The target was an acylphosphatase from a Clostridiaceae bacterium: MVRDFFIIKGYVQGVGFRYFVSYTAKLYDLTGWIKNCDDGSVQMEAQGKKDSLEEFINKIKIGNGFCEIEDIFINEIKPVKNERNFKIIY

The starting binder was a nanobody: QVQLQESGGGLVQAGGSLRLSCAASGSDFILSTTDWDRQAPGKQRELVATILTSYLISYADSVKGRFTISRDNAKNTVYLQMNSLKPEDTAVYYCNAKVYTRDRGIADYWGQGTQVTVSS

Backbone model:
């Protein structure tokens, strides 16, 4: 079980990115959260199996056809207990 | 300020091994994606290895199976273990890392390089 923190920069707000990420996270059985930040970036945490996170990261780098990712920061963090869903935080 | 410093270079005979270190120093920073590049005299810079996470690692074809990149988060240090060295591995090796700080957000940093020389 692995957990990562992400900062994603680019044209990633107002283009359905958070919904695309949330849907994709659920397909790979990941839990966590995603939110838009005031500086135009997106931040998220995602937790699950290592192989699932690898596939998830590859998928979101490709995007949904409307976003443009300029930079991704990823930092491994300590897993949490009893997380059951992936939430969009407003 | 964050600074990256490479170390561990030197002269070694073909077939030998070296371990390079890229140590990050500074206050209140998080080290993220780190690359090792190399440049031989008169040649273009070449990406050698990348560590994004402990489980997302990639290598140039020319070094696969011989080089291993790793990270020690407690020491804020990224390593390049170089085995079965060949004369064509002779180059200056540079580390480049993405670093997060509260003040600056994400920024790229480069070290000054460490010389690796492989004699036949």

The site combined target strand residues, including Asp4, Phe5, Ile7, Lys9 and Asp71 through Glu76, with Lys50, Leu53, Glu54 and Ile57 on a helix. Numbering is sequential along each chain rather than by an antibody scheme. Mutated residues always belong to the binder, and the residues they touch to the target. All structures and outcomes here were computed, not measured.

## Mutant 1: position 30

The first mutation was leucine in place of Ile30, a CDR1 residue resting on Phe73 and Asn75. It was predicted to outperform the starting design and was kept. Leucine also reached Phe5, and the backbone of the binder's Leu31 gained a hydrogen bond to Asn75. Branching farther from the backbone probably suited this aromatic patch.

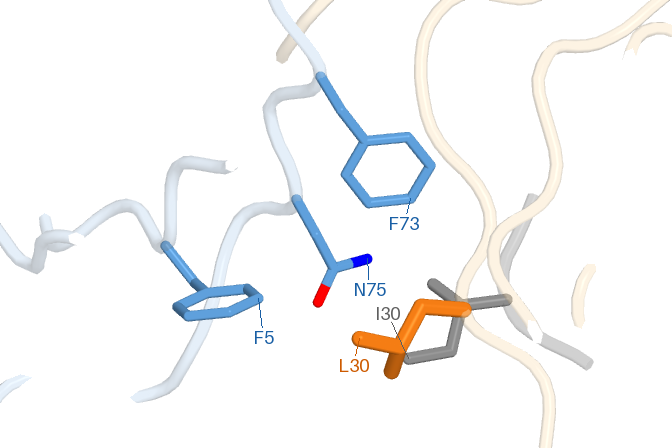
Leucine in place of Ile30 near target Phe5, Phe73 and Asn75, with the old side chain gray, the new one orange and target residues blue. In every panel, a dashed line is a polar contact in that particular model; the text goes by what most predictions agree on, which may be fewer bonds.

## Mutant 2: position 106

Phenylalanine went in place of Ile106, which lay against Ile7, Lys9 and Phe73 from CDR3. The predicted interaction was less favorable than for the best design so far. No reliable binding arrangement emerged; perhaps the larger ring was hard to accommodate in this version of the binder.

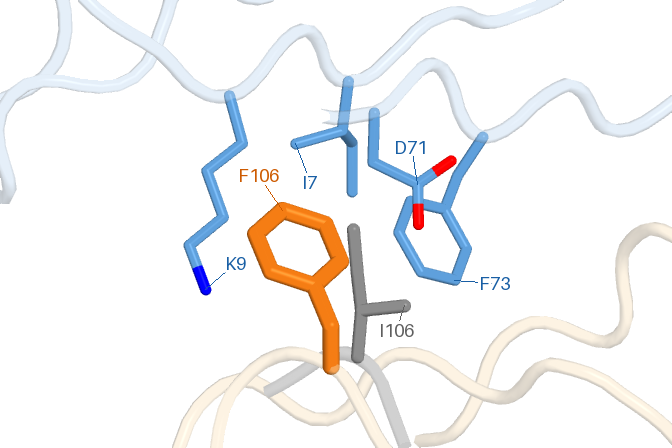
Phenylalanine in place of Ile106, near target Ile7, Lys9, Asp71 and Phe73.

## Mutant 3: position 106

Next came proline in place of Ile106, again the residue touching Ile7, Lys9 and Phe73. It came out behind the best design so far in the prediction. Proline touched only Phe73, and the binder's Leu30 lost Phe73 and Asn75. The short, rigid ring probably covered too little surface.

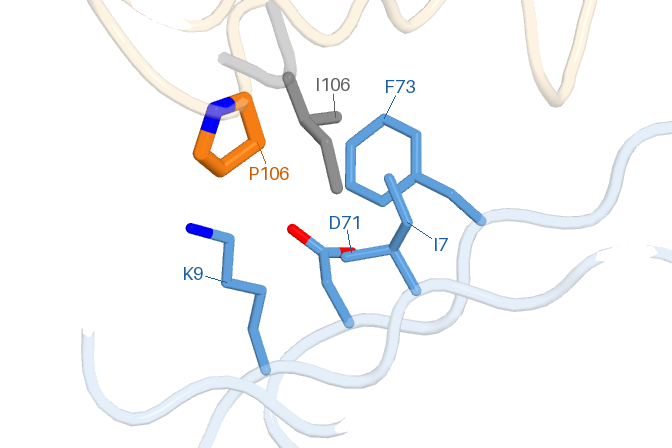
Proline in place of Ile106, near target Ile7, Lys9, Asp71 and Phe73.

## Mutant 4: positions 30, 52 and 55

This mutant had methionine in place of Leu30, serine in place of Leu52 and phenylalanine in place of Tyr55. Leu30 had touched Phe5, Phe73 and Asn75. In CDR2, Leu52 had met Ile74, while Tyr55 lay against Val2, Asp4, Lys50 and Leu53, hydrogen-bonding to Asp4. Computationally, it bound far less well than the best design so far. Its placement was uncertain, but losing both tyrosine's hydroxyl and leucine's nonpolar bulk may have contributed.

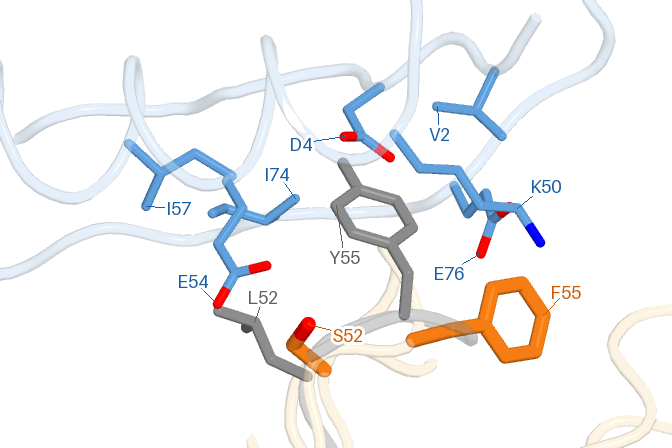
Phenylalanine in place of Tyr55 and serine in place of Leu52, overlaid on the earlier pose near target Asp4, Lys50 and Ile74.

## Mutant 5: positions 30, 54 and 100

Tyrosine went in place of Leu30, glycine in place of Ser54 and alanine in place of Tyr100. Leu30 had touched the Phe5 patch, Ser54 had hydrogen-bonded to Glu76, and Tyr100 had covered Ile7 and Phe73. This was predicted to be a weaker binder than the best design so far.

The binder shifted: Tyr30 met Glu76, Gly54 had no steady contact, and Ala100 touched Phe5 and Ile7, its backbone bonding to Asn75. These gains apparently did not repay the losses, which included the salt bridge from binder Lys98 to target Asp71.

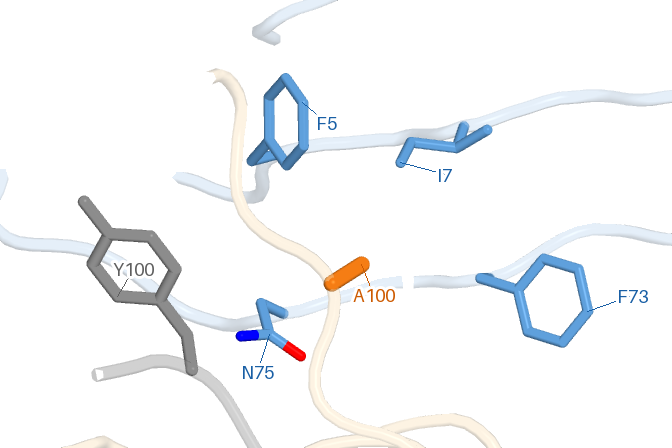
Alanine in place of Tyr100, with the old binder overlaid on the new pose, near target Phe5, Ile7, Phe73 and Asn75.

## Mutant 6: positions 31 and 98

Proline in place of Leu31 accompanied tyrosine in place of Lys98. The old residues had supplied the backbone bond to Asn75 and the salt bridge to Asp71, respectively. The pair was predicted to underperform the best design so far, and no dependable complex was modelled. Proline lacks a backbone NH and tyrosine a positive charge, so either could have been responsible.

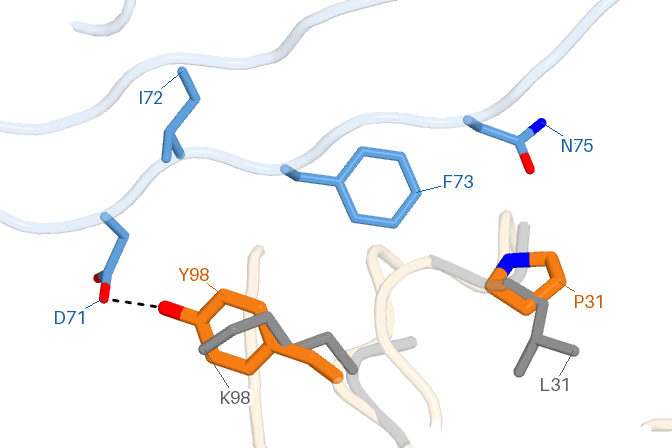
Proline in place of Leu31 and tyrosine in place of Lys98, near target Asp71, Phe73 and Asn75.

## Mutant 7: positions 30, 55 and 100

The mutations were glutamate in place of Leu30, leucine in place of Tyr55 and phenylalanine in place of Tyr100. These positions had contacted the Phe5 patch, the Asp4 region, and Ile7 with Phe73, respectively. Interaction was strongly disfavored in the prediction relative to the best design so far. The pose was unresolved; a charge beside aromatic rings and the missing Asp4 bond were plausible costs.

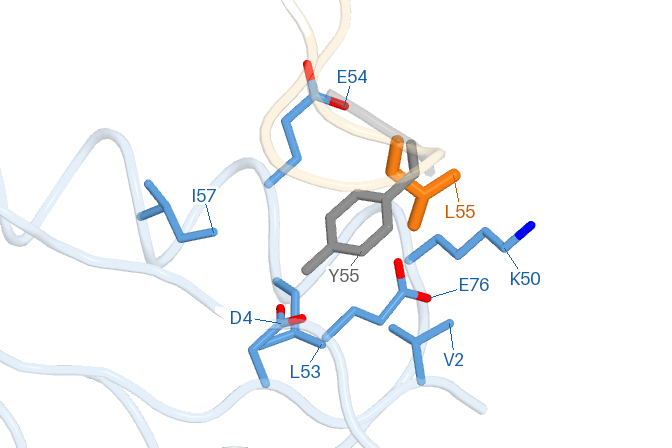
Leucine in place of Tyr55, overlaid on the earlier pose near target Val2, Asp4, Lys50 and Leu53.

## Mutant 8: positions 30, 52 and 99

Isoleucine went in place of Leu30, arginine in place of Leu52 and isoleucine in place of Val99. Leu30 had touched the Phe5 patch and Leu52 had met Ile74, while Val99 only grazed Phe73. The prediction put this mutant behind the best design so far, without a trustworthy structure. It undid the first improvement, and charged arginine may have suited Ile74 poorly.

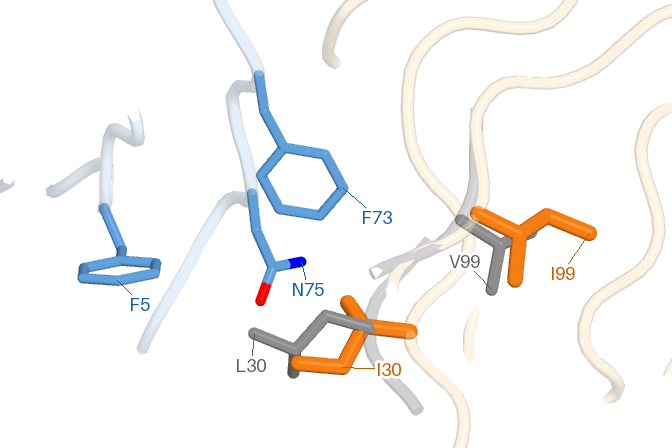
Isoleucine in place of both Leu30 and Val99, near target Phe5, Phe73 and Asn75.

## Mutant 9: positions 56 and 99

Isoleucine went in place of both Leu56, which touched Glu54 and Ile57, and Val99, which skimmed Phe73. Computationally, this mutant bound better than the best design so far, and both mutations were carried forward. Ile56 retained only Glu54 and Ile99 remained peripheral, so the contacts did not explain the gain.

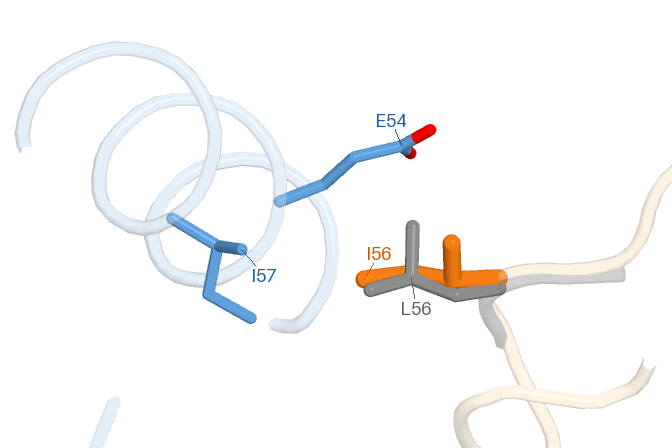
Isoleucine in place of Leu56, near target Glu54 and Ile57.

## Mutant 10: positions 30, 31 and 32

Isoleucine in place of both Leu30 and Leu31 came with glycine in place of Ser32. The leucines had supplied the Phe5 patch contact and the Asn75 bond; Ser32 had touched Phe73 and hydrogen-bonded to Ile74's backbone. Predicted binding was about equal to that of the best design so far, which stayed unchanged. Ile30 lost Phe5 and Gly32 made only glancing contact, but Ile31 kept the backbone bond. Why the losses cost so little was unclear.

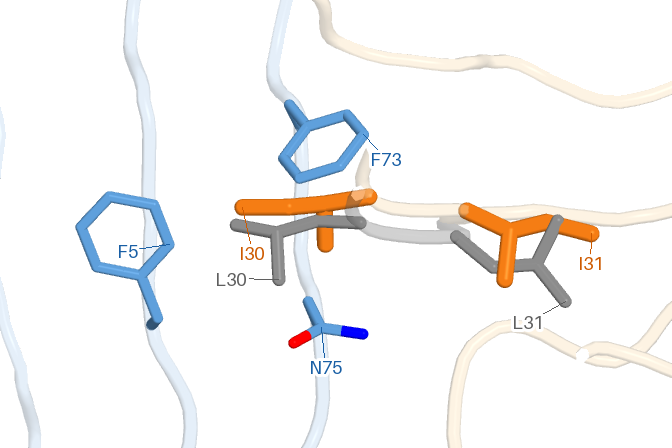
Isoleucine in place of both Leu30 and Leu31, near target Phe5, Phe73 and Asn75.

## Mutant 11: positions 55 and 56

Aspartate went in place of Tyr55, the partner of Asp4, and arginine in place of Ile56, which touched Glu54. The pair was predicted to fall far short of the best design so far. No convincing pose was found, though aspartate would be expected to repel Asp4 and forfeit the ring's packing.

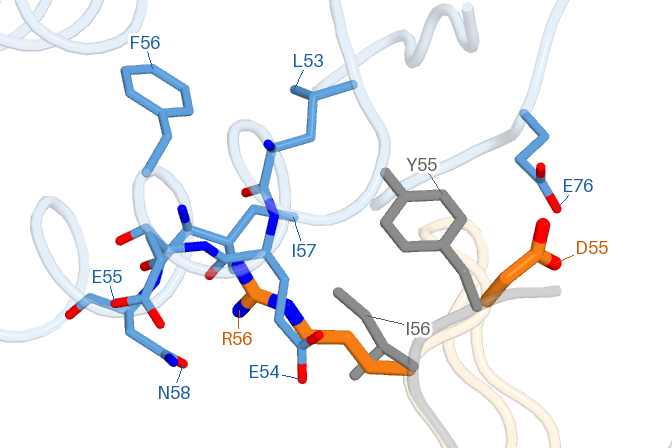
Aspartate in place of Tyr55 and arginine in place of Ile56, overlaid on the earlier pose near target Leu53, Glu54, Ile57 and Glu76.

## Mutant 12: positions 32, 52 and 56

This mutant had tryptophan in place of Ser32, isoleucine in place of Leu52 and histidine in place of Ile56. The old residues had contacted Phe73 with Ile74, Ile74 alone, and Glu54, respectively. The computed interaction was much less favorable than for the best design so far. The binder could not be placed reliably, possibly because tryptophan crowded the target strand.

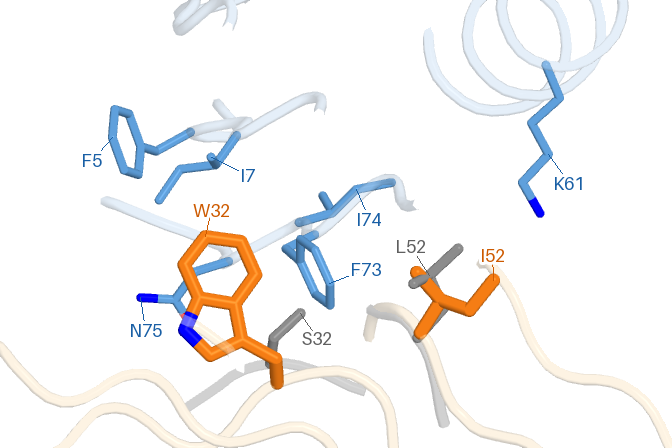
Tryptophan in place of Ser32 and isoleucine in place of Leu52, near target Phe73, Ile74 and Asn75.

## Mutant 13: positions 30 and 55

Isoleucine went in place of Leu30, on the Phe5 patch, and glycine in place of Tyr55, beside Val2, Asp4, Lys50 and Leu53. The prediction placed this mutant far behind the best design so far, with no settled pose. Ile30 had been tolerated in mutant 10, making loss of the tyrosine side chain the likelier cause.

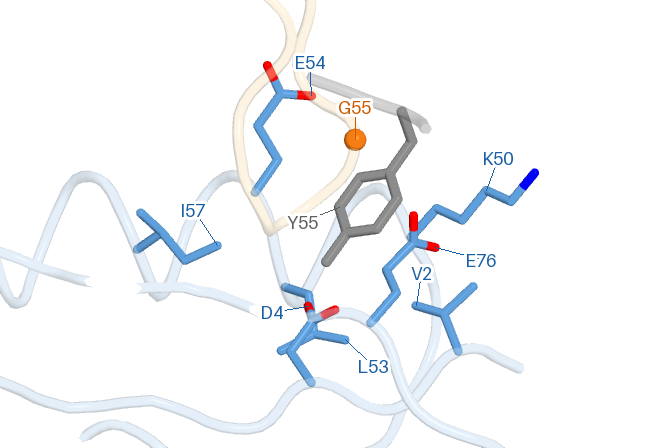
Glycine in place of Tyr55, overlaid on the earlier pose near target Val2, Asp4, Lys50 and Leu53.

## Mutant 14: positions 55, 98 and 106

The mutations were phenylalanine in place of Tyr55, proline in place of Lys98 and glutamine in place of Ile106. The old residues had bonded to Asp4, paired with Asp71, and touched Ile7, Lys9 and Phe73, respectively. Computationally, binding compared very poorly with the best design so far. The geometry was uncertain, but polar links and nonpolar packing were probably lost together.

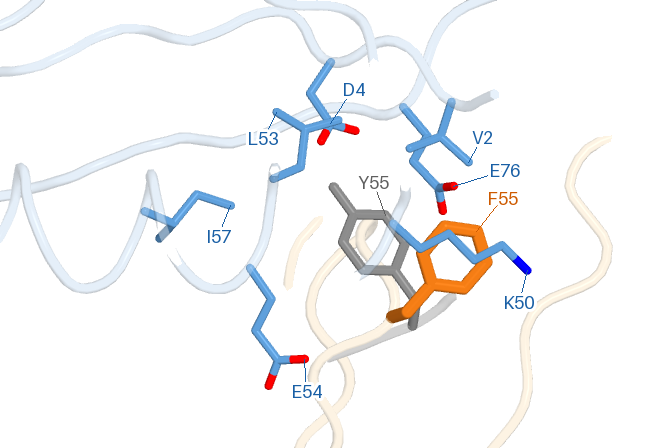
Phenylalanine in place of Tyr55, overlaid on the earlier pose near target Val2, Asp4, Lys50 and Leu53.

## Mutant 15: positions 32, 52 and 106

Glycine went in place of Ser32, valine in place of Leu52 and phenylalanine in place of Ile106. Ser32 had contacted Phe73 and Ile74, Leu52 had met Ile74, and Ile106 had touched Ile7, Lys9 and Phe73. This was predicted to be a far stronger binder than the best design so far, and all three mutations were kept.

Phe106 retained those contacts, added Asp71 and Ile72, and made a backbone hydrogen bond to Lys9. Val52 still met Ile74, while Gly32 only brushed the strand. The binder's Asp108 came near the like-charged Asp71. Since Phe106 alone had fared worse in mutant 2, the smaller residues, or the mutations kept from mutant 9, may have let the ring settle.

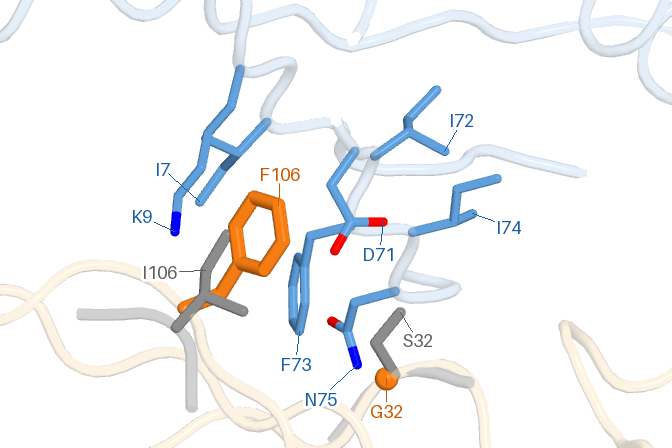
Phenylalanine in place of Ile106 and glycine in place of Ser32, near target Ile7, Lys9 and Asp71 through Asn75.

## Mutant 16: positions 30, 52 and 106

Isoleucine in place of both Leu30 and Phe106 accompanied tyrosine in place of Val52. The old residues had covered the Phe5 patch, the surface around Ile7 and Phe73, and Ile74, respectively. The set was predicted to underperform the best design so far by a wide margin. Tyr52 kept Ile74 and hydrogen-bonded to Lys61, but Ile30 lost Phe5, and Ile106 lost Asp71, Ile72 and the bond to Lys9. The reduced strand coverage probably outweighed the gain.

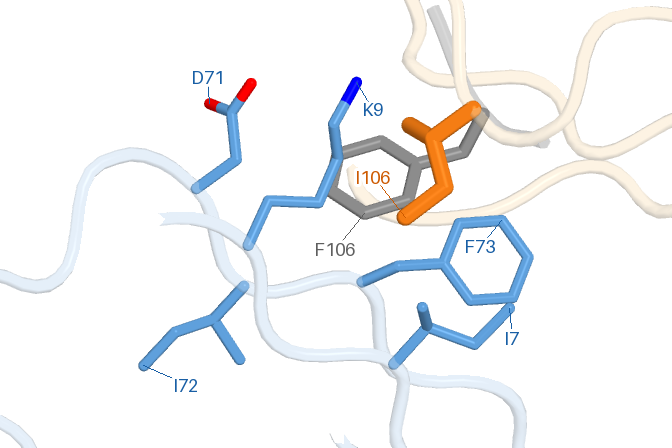
Isoleucine in place of Phe106, near target Ile7, Lys9, Asp71, Ile72 and Phe73.

## Mutant 17: positions 54 and 55

Alanine went in place of Ser54, which hydrogen-bonded to Glu76, and isoleucine in place of Tyr55, which bonded to Asp4 and touched Val2, Lys50, Leu53 and Glu76. Predicted interaction was strongly disfavored against the best design so far, and no credible arrangement emerged. Removing both hydroxyls probably left the acidic residues without partners.

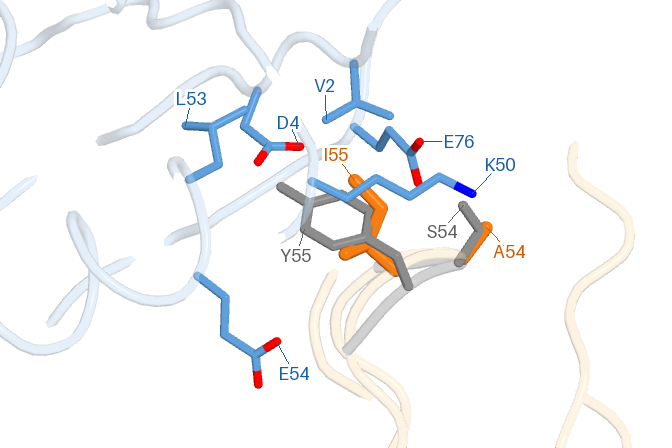
Isoleucine in place of Tyr55 and alanine in place of Ser54, overlaid on the earlier pose near target Asp4, Lys50 and Glu76.

## What the target wanted

The best design overall was mutant 15: QVQLQESGGGLVQAGGSLRLSCAASGSDFLLGTTDWDRQAPGKQRELVATIVTSYIISYADSVKGRFTISRDNAKNTVYLQMNSLKPEDTAVYYCNAKIYTRDRGFADYWGQGTQVTVSS

It carried Leu30, Gly32, Val52, Ile56, Ile99 and Phe106, and was predicted to bind far better than the start, with a confidently modelled interface.

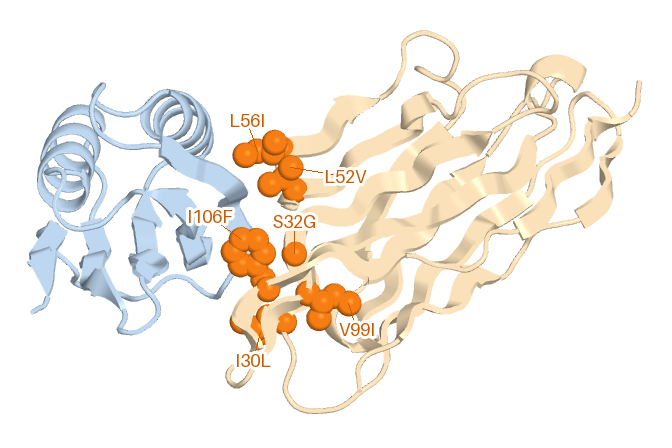
The final complex, with the target pale blue, the binder pale orange and side chains differing from the start as orange spheres.

The predictions favored nonpolar coverage of the target's strands: binder Leu30 against Phe5 and Phe73, Tyr100 against Ile7 and Phe73, and a modest aliphatic residue at 52 against Ile74. Phenylalanine at 106 extended that coverage, but was favored only alongside other mutations, including smaller residues at 32 and 52.

They also favored keeping the binder's polar links: Tyr55 to Asp4, Ser54 to Glu76, Lys98 to Asp71, and the backbone at 31 to Asn75. Every mutant lacking Tyr55 fared far worse, although each carried other mutations too. On similarly combined evidence, the predictions argued against charges at 30 or 52, great bulk at 32 or 52, and proline at 31 or 98, while proline at 106 was disfavored even on its own.